Residue swaps in a nanobody against a Halomicrobium acetyltransferase

The target is an acetyltransferase of the GNAT family, from Halomicrobium. Target sequence: MVTVRPAEHGDVPAIQRVARETWHAAYDAVLGPEAVDATVEEWYADSVVADGVTNDATAYLVAVDDGVVGYAFGGQIEADLASLSAIYVQPDRWGAGIGHRLFVALTDRLRERGRERLQIRVLAANDRARTFYERHGATLVDRQQITLADVPVDEVTYERPL
The binder is a nanobody, and this is the first parent sequence. Starting sequence: EVQLVESGGGLVQPGGSLRLSCAASGFIFGDMVMAWFRQAPGKEREFVAESARNKPPNYGASVVGRFTMSRDDSKNTVYLQMNSLRAEDTAVYYCAARAKWWISKRYDYWGQGTLVTVSS

In silico complex, binder last:
């Protein structure tokens, strides 16, 4: 049985494992595995994840079923605007509704904190994630090129009400 | 609304010093990574420095050892102390901000810029 709960400091290694597995599954073909490794090492370093888990301005959640199988986090960026930074589910658990449960739990927490709008950023090539966010009511509002580990890629921005 | 307002630019001789300030409002300052960028005419925007609360600043290679960034979270302000200025430092200097936990590390908030001219 999958449960969704706030992340705890002890979850940091499991979050990092899910992030590495998921980033490789989603982005190796776009970025190459070396660039994925470099990005994950930087963005999911011990201190980065620990700061996010303990930060009062974030909502950081894990999905648990014999260990952590997914995570989501977001936080406030303006008085009424929150951001969703990530939802990732272990690749062998895709299609089981875990991402939906994480999304609903995250958006409920952000709404409870008085946020009114949600901004979501995702790499343009991640069709699975884009379809997921569109099905959850997000509308494309911007597109820009970014560079990850010296690889240029497009990033899109979605918005939806909370 | 978010506002970043730079000040302190001007004309200075080579070898001189100048201090830039950036006053910020409209977001939770302590949760932001603040940065300085610069853009010389006809060139791409160049990273100068960044600072997160309770961490030492990072510097671009062209300015390390000469520029010092600091932040005053009680005043929602960051500073750039520029020493040993060279003609190559002539540029519009921009203050920028991004959320600390935002994983893409893109700077979303930008000031209007302040011009620094290093000339004899």
């Amino acid at each position: 049985m999958v449960t969704v709960r706030p992340a705890e400091h002890g979850d940091v290694p499991a979050i990092q494992r899910v992030a590495r597995e998921t980033w490789h599954a989603a982005y190796d073909a776009v970025l190459g595995p070396e660039a994925v490794d470099a990005t994950v090492e930087e963005w999911y370093a011990d201190s980065v994840v620990a700061d996010g888990v303990t930060n009062d301005a974030t909502a950081y959640l894990v999905a648990v079923d014999d260990g952590v199988v997914g995570y989501a986090f977001g936080g406030q960026i303006e008085a009424d605007l929150a951001s969703l930074s990530a939802i990732y589910v272990q690749p062998d658990r895709w299609g089981a509704g875990i991402g939906h449960r994480l999304f609903v739990a995250l958006t409920d927490r952000l709404r409870e904190r008085g946020r009114e709008r949600l901004q979501i950023r995702v790499l343009a090539a991640n069709d699975r994630a884009r379809t997921f966010y569109e099905r959850h009511g997000a509308t494309l509002v911007d597109r820009q090129q970014i560079t990850l580990a010296d690889v240029p890629v497009d990033e899109v921005t979605y918005e939806r009400p909370l | 609304e978010v506002q970043l307002v730079e000040s302190g630019g001007g004309l200075v001789q080579p070898g001189g010093s100048l201090r830039l300030s950036c006053a910020a409002s409209g977001f939770i300052f302590g949760d932001m990574v603040m940065a300085w960028f610069r853009q010389a005419p006809g060139k791409e925007r160049e990273f100068v420095a960044e600072s997160a609360r309770n961490k030492p600043p990072n510097y671009g290679a062209s300015v390390v050892g000469r520029f010092t960034m600091s932040r005053d979270d009680s005043k929602n302000t960051v500073y750039l102390q520029m020493n040993s200025l060279r003609a190559e430092d002539t540029a519009v200097y921009y203050c920028a901000a991004r959320a600390k936990w935002w994983i893409s590390k893109r700077y979303d908030y930008w000031g209007q810029g302040t011009l620094v001219t290093v000339s004899s």
Nobody has measured binding here: every structure, contact and effect described below is computed by a structure prediction model.

Problem: Binder residue I28 sits in CDR1 and rests against the target's Q76, on a strand. What happens if it loses a little bulk, I28→V?

Solution: The swap is predicted to be harmless, with computed binding about level with the parent sequence, which stays as it is. V28 makes only light contact with Q76, while R106 of the binder's CDR3 picks up a salt bridge with the target's D142. Valine is just slightly smaller than isoleucine and equally greasy, which probably explains why so little changes.

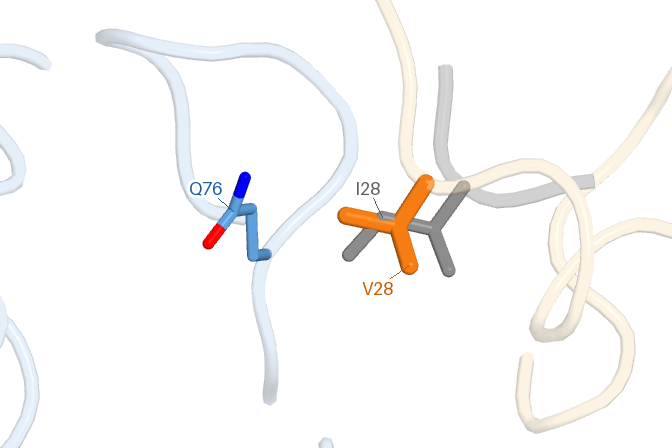
Close-up of I28→V, with the old side chain in gray, the new one in orange and the target's Q76 in blue. The close-ups each come from a single predicted structure, whose polar contacts are dashed; only those that persist from model to model count as bonds in the text.

Problem: Two swaps go in together, D31→T + S104→I. In the parent sequence, D31 of CDR1 lightly touches the target's loop residues N55 and A57, and S104 of CDR3 lies against W43, on a target helix. Does the pair suit these two spots?

Solution: Computed binding goes down, and neither swap is carried forward. The model does not settle on a reliable placement for the variant, so there are no new contacts to read. I104 puts a greasy side chain where a small polar one sat, which may be part of the trouble, but this pair cannot say which swap matters.

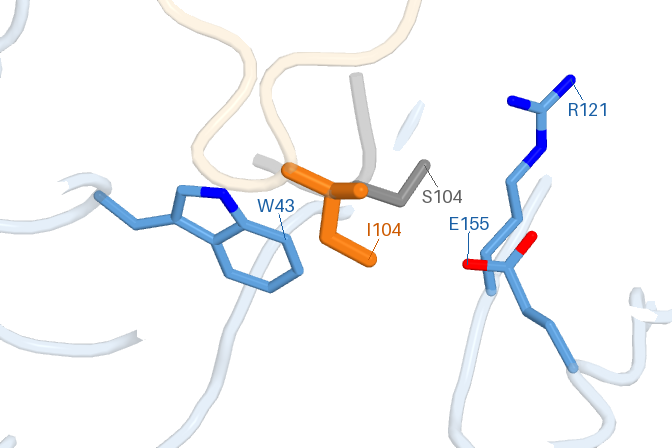
Close-up of S104→I, with the target's W43, R121 and E155 drawn.

Problem: K105 and Y109 are both in CDR3. K105 just grazes the target's E42, while Y109 hydrogen-bonds to E78 and lies against it. How does K105→Y + Y109→H compare?

Solution: The pair is predicted to be harmful, so the parent sequence keeps K105 and Y109. Again the model gives no dependable pose. Tyrosine at 105 gives up a positive charge near an acidic residue, and histidine at 109 is smaller than the tyrosine it replaces; either could contribute, and the two effects are not separated.

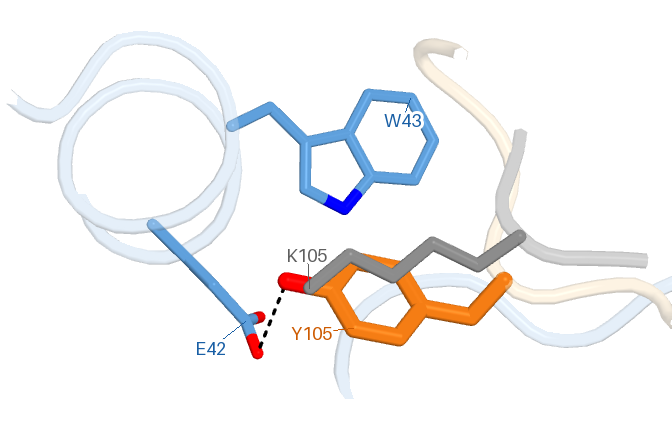
Close-up of K105→Y, with the target's E42 and W43 drawn.

Problem: Now S104→I is tried by itself. The serine lies against the target's W43. Does isoleucine do as well there when nothing else changes?

Solution: No; computed binding goes down, and S104 stays. This swap alone is enough to do harm, although what D31→T adds to the earlier pair remains unknown. The new side chain has no trustworthy position in the model. A likely reason is that a bulkier, greasy residue fits poorly at a spot that also has the charged R121 and E155 nearby.

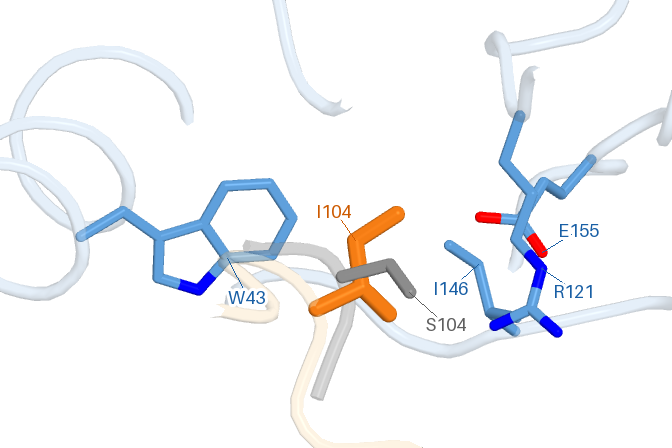
Close-up of S104→I on its own, with the target's W43, R121, I146 and E155 drawn.

Problem: Consider A99→L + D108→E, both in CDR3. A99 lightly touches I77 on a target strand, and D108 forms a salt bridge with the target's R121. Can a larger greasy residue and a longer acid take over?

Solution: This variant is predicted to be harmful, and the parent sequence is unchanged. Its pose is too uncertain to show whether E108 still reaches R121. Glutamate keeps the negative charge, so charge alone may not be enough at 108, but the extra bulk of L99 could equally be to blame.

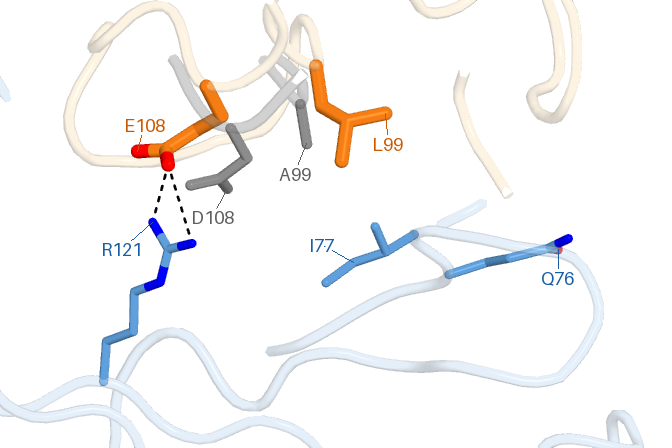
Close-up of A99→L + D108→E, with the target's Q76, I77 and R121 drawn.

Problem: Position 104 comes up again, this time with a long, charged side chain: S104→R. The serine's contact is still the target's W43. Does a positive charge help here?

Solution: Computed binding goes down, so serine remains. No reliable set of contacts comes out for R104. The target's own R121 is close to this area, and adding another positive charge probably costs more than any new contact returns.

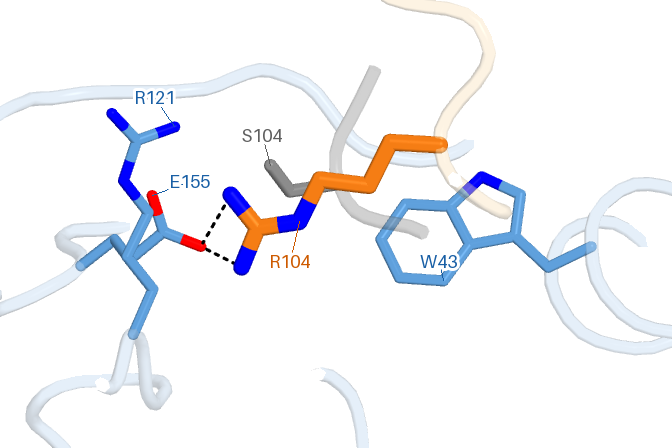
Close-up of S104→R, with the target's W43, R121 and E155 drawn.

Problem: In CDR1, D31 only grazes the target's N55 and A57. What does D31→Q do, replacing the acid with a longer, neutral amide?

Solution: Computed binding goes up by a large margin, and Q31 is carried forward into the parent sequence. Q31 hydrogen-bonds to N55 and lies against A57. Elsewhere, I28 gains a backbone-to-backbone hydrogen bond with the target's I77, W101 hydrogen-bonds to S83 and W102 reaches I77, while I103 gives up its contact with F73. The likely reason is that a neutral side chain able to hydrogen-bond suits this polar loop better than a negative charge.

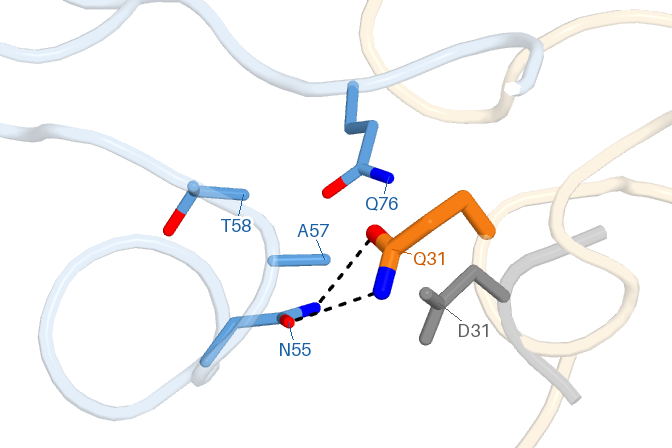
Close-up of D31→Q, with the target's N55, A57, T58 and Q76 drawn.

Problem: The next variant is N54→Q + I103→G. N54, in CDR2, has no lasting contact with the target. I103, in CDR3, nestles against the target's W23 and W43. What follows from changing both?

Solution: The pair is predicted to be strongly harmful and is dropped. The model cannot place this variant with confidence. Glycine has no side chain to offer two tryptophans, so the loss at 103 is the more plausible cause, though the pair does not prove it.

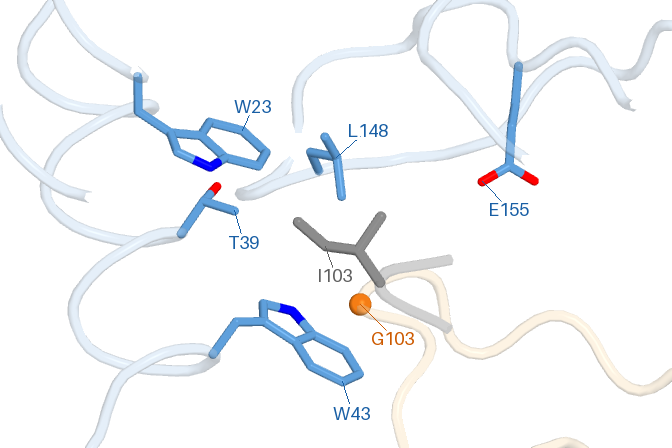
Close-up of I103→G, the variant laid onto the earlier design's pose, with the target's W23, T39, W43, L148 and E155 drawn.

Problem: F27 of CDR1 lightly touches the target's I77 and E78, and R98 of CDR3 grazes W43. Would F27→K + R98→G be tolerated?

Solution: It would not, according to the model: computed binding goes down sharply, and the parent sequence stays put. No firm pose is found. A lysine might have been expected to pair with E78, but the model offers no such bridge. Losing a greasy aromatic ring beside I77 may hurt, and so may losing the arginine; the two remain tangled.

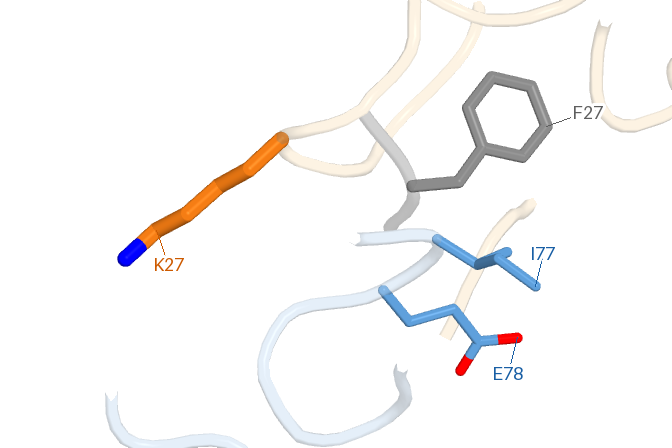
Close-up of F27→K, the variant laid onto the earlier design's pose, with the target's I77 and E78 drawn.

Problem: I28→V returns, now with a companion, M32→K. In the present parent sequence I28 lies against the target's Q76 and shares a backbone-to-backbone hydrogen bond with I77. M32, also in CDR1, has no steady contact with the target. Is the pair acceptable?

Solution: It is predicted to be strongly harmful, and both original residues stay. The pose is unreliable. Since I28→V alone was harmless in the starting sequence, suspicion falls on the charged lysine at 32, but the parent sequence has changed since then and M32→K is never tested alone. The contacts do not settle the matter.

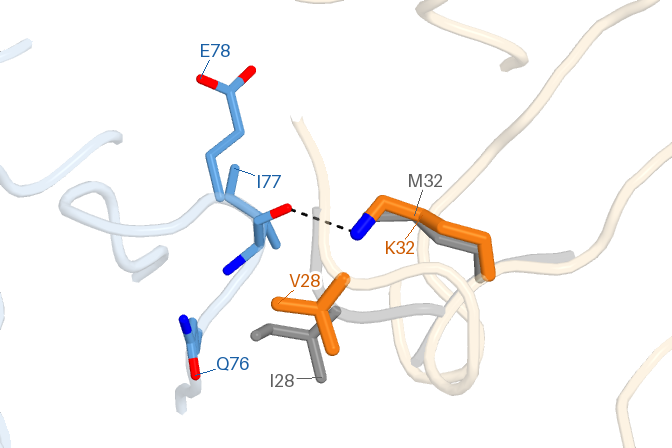
Close-up of I28→V + M32→K, with the target's Q76, I77 and E78 drawn.

Problem: Q31 hydrogen-bonds to the target's N55 and lies against A57, while D108 holds its salt bridge with R121. What does Q31→R + D108→N do to these contacts?

Solution: Computed binding goes down by a large margin, so Q31 and D108 are kept. No dependable contacts remain to be described. Asparagine is neutral and cannot form a salt bridge with R121, which probably matters; how much the arginine at 31 adds is unclear.

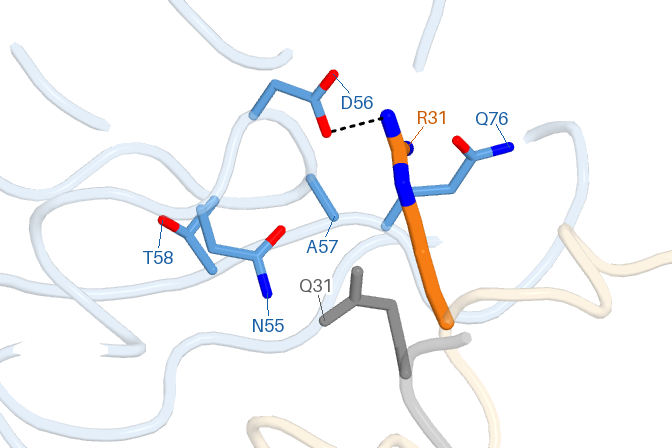
Close-up of Q31→R, with the target's N55, D56, A57, T58 and Q76 drawn.

Problem: Two milder replacements come together, Q31→N + K100→R. Q31 has the contacts just described, and K100, in CDR3, makes a salt bridge with D51 on a target helix. Can a shorter amide and a different positive residue match them?

Solution: The pair is predicted to be helpful, and N31 and R100 both enter the parent sequence. N31 still lies against A57 and now hydrogen-bonds to the backbone of Q76. R100 keeps the bridge to D51 and also rests against N55. A99 gains contact with I77, and R106 loses I146. Arginine's larger charged end may let it serve two target residues at once, though the gain belongs to the pair.

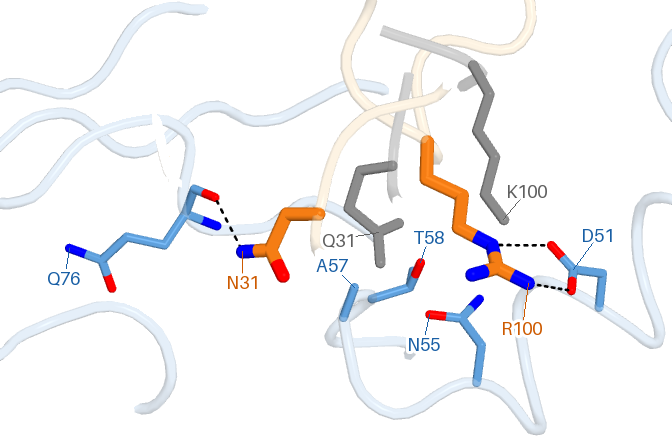
Close-up of Q31→N + K100→R, with the target's D51, N55, A57, T58 and Q76 drawn.

Problem: R100 bridges to the target's D51 and rests against N55. What if the charge goes, as in R100→N?

Solution: This swap is predicted to be harmful, and R100 stays. N100 only brushes W43 and D51, and A99 loses its contact with I77. The simplest reading is that a short, neutral side chain cannot replace the salt bridge to D51.

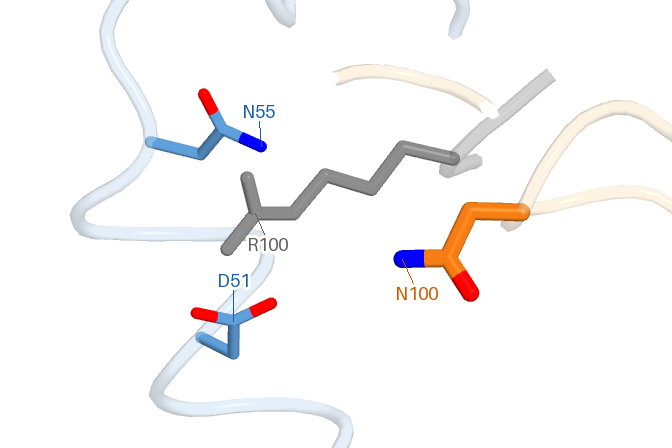
Close-up of R100→N, with the target's D51 and N55 drawn.

Problem: S104→N + R106→K changes two CDR3 residues. S104 lies against the target's W43. R106 has mixed surroundings: it hydrogen-bonds to Q144 and lies against it, and it bridges to E155, yet it also sits close to the like-charged R121. Where does the balance fall?

Solution: Computed binding goes up, and N104 and K106 are carried forward. N104 keeps the contact with W43, K106 has only a faint contact with Q144, I103 gains V48, and A99 loses I77. Easing the crowding of positive charges near R121 may help, but the bridge to E155 is lost as well, so the contacts do not fully explain the gain. Neither swap can claim it alone.

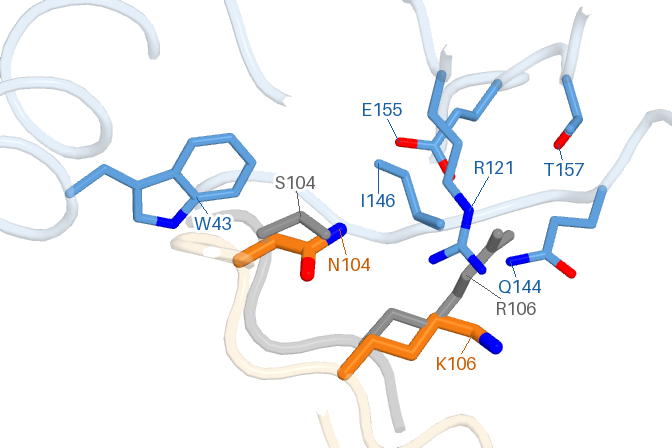
Close-up of S104→N + R106→K, with the target's W43, R121, Q144, I146, E155 and T157 drawn.

Problem: R100 bridges to D51 and touches N55. Does the charge alone do the work? R100→K keeps the charge and changes the shape.

Solution: Computed binding goes down, so arginine stays. K100 still bridges to D51 but no longer touches N55. Other contacts are reshuffled: V2 gains E78, and A99 and W102 gain I77, while F27 loses I77 and both N31 and W101 lose A57. Lysine's smaller charged end probably covers less of the target here.

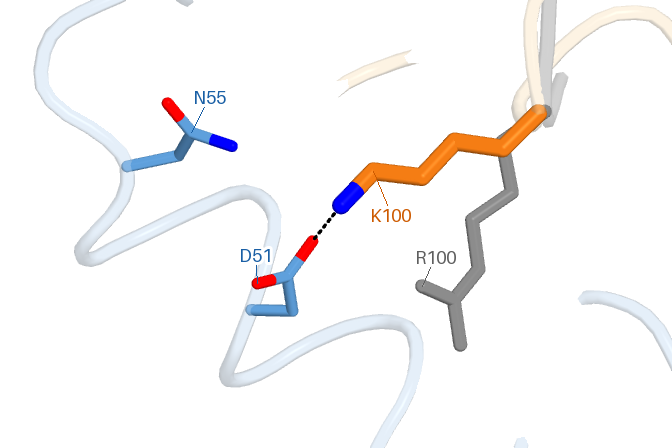
Close-up of R100→K, the old binder laid onto the new pose, with the target's D51 and N55 drawn.

Problem: In CDR1, I28 now lies against the target's Q76, I77 and E78 and keeps its backbone pairing with I77. G30 lightly touches A57. How does I28→T + G30→A fare?

Solution: The pair is predicted to be strongly harmful and goes no further. T28 keeps the backbone pairing and gains a hydrogen bond to Q76, but it no longer lies against I77 or E78, and A30 has no steady contact. The whole pose shifts: R100 loses N55, F27 loses I77 and W101 loses A57, though V2 gains E78, W101 gains S83 and N31 hydrogen-bonds to the backbone of A57. Threonine is smaller and more polar than isoleucine, a likely drawback beside I77, but G30→A may share the blame.

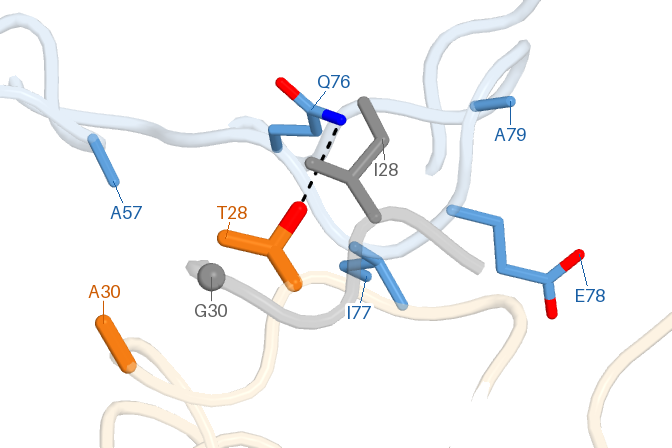
Close-up of I28→T + G30→A, with the target's A57, Q76, I77, E78 and A79 drawn.

Problem: N31 lies against A57 and hydrogen-bonds to the backbone of Q76. N31→D changes the shape very little but brings back a negative charge. Does that matter?

Solution: It matters a great deal in the model: computed binding goes down by a large margin, and N31 stays. No reliable pose is found for D31. Because the two side chains are so similar in size, the added charge is the likeliest cause.

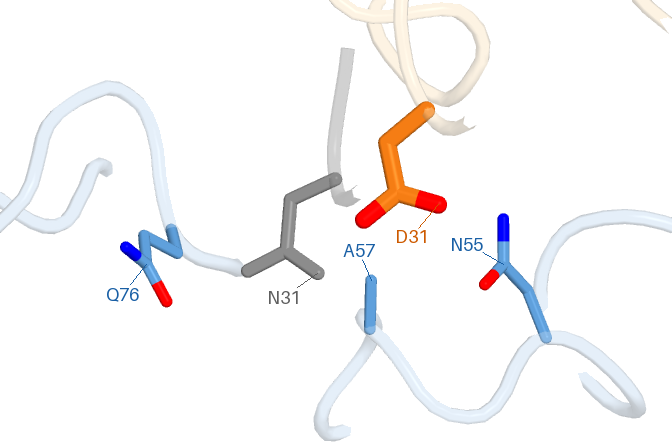
Close-up of N31→D, with the target's N55, A57 and Q76 drawn.

Problem: D108 holds a salt bridge with the target's R121. Can an aromatic ring do the job instead, as in D108→Y?

Solution: The swap is predicted to be strongly harmful, and D108 stays. Y108 does find partners, lying against R121 and Q144 and hydrogen-bonding to E155. W101 also gains S83 and S85, and W102 gains I77, but F27 loses I77, N31 loses A57 and R100 loses N55. The new contacts apparently do not make up for a lost negative charge facing R121.

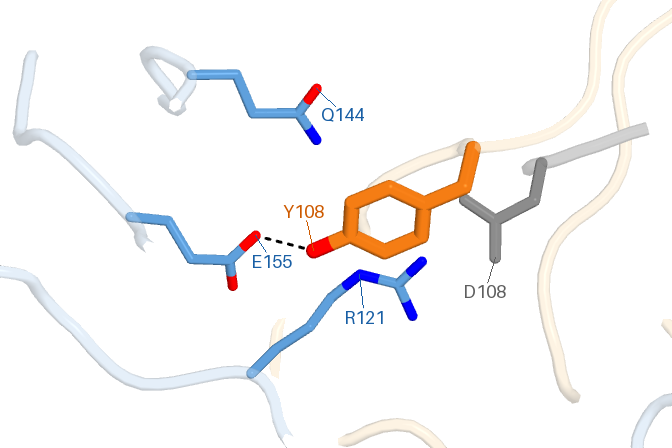
Close-up of D108→Y, with the target's R121, Q144 and E155 drawn.

The best variant overall is therefore the last parent sequence, which carries D31→N, K100→R, S104→N and R106→K relative to the start, and its computed binding is far above the start's. Final sequence: EVQLVESGGGLVQPGGSLRLSCAASGFIFGNMVMAWFRQAPGKEREFVAESARNKPPNYGASVVGRFTMSRDDSKNTVYLQMNSLRAEDTAVYYCAARARWWINKKYDYWGQGTLVTVSS

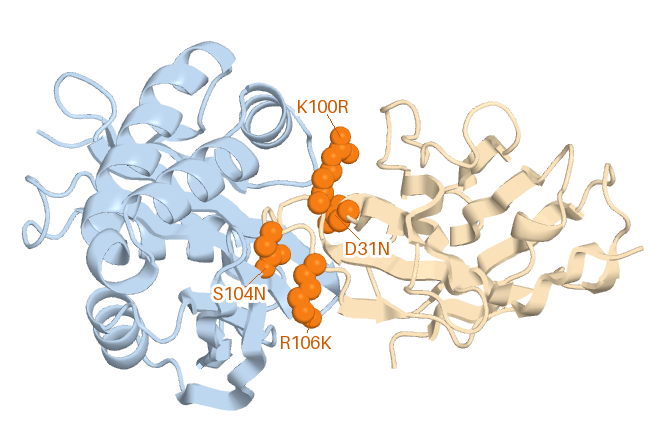
The whole final complex, with the target in pale blue, the binder in pale orange and the side chains that differ from the start shown as orange spheres.

What does this target want from a binder? The predictions favor a neutral amide at binder position 31, facing the target's A57 and the backbone of Q76. Glutamine clearly beats aspartate there, and going from asparagine back to aspartate is costly. Asparagine's edge over glutamine is less certain, because it arrives together with K100→R.

At position 100 they favor arginine, which bridges to D51 and also touches N55. Lysine keeps the bridge and still does worse, and asparagine loses it. At 108 they favor aspartate opposite R121: tyrosine fails on its own, while glutamate and asparagine fail only in company, so the case against those two is weaker.

Position 104, beside W43, seems to want something small or medium-sized and polar. Isoleucine and arginine each do harm alone, and asparagine does well alongside R106→K. Whether lysine at 106 helps by itself is open.

Greasy contacts matter too. I28 is best kept greasy: valine alone is harmless in the starting sequence, but threonine, paired with G30→A, is not. I103 fills a place near W43, Y44, V48 and F73, and glycine there is a poor prospect, though tested only in a pair. W101 and W102 touch many target residues in the final model, and K55 and R53 bridge to D51 and D56; none of these four is varied, so their value is inferred from contacts alone.

What to avoid, then, is a negative charge at 31, the loss of the negative charge at 108, the loss of arginine at 100, and greasy bulk or a positive charge at 104. All of this is what the model prefers, and only a binding experiment can show whether the protein agrees.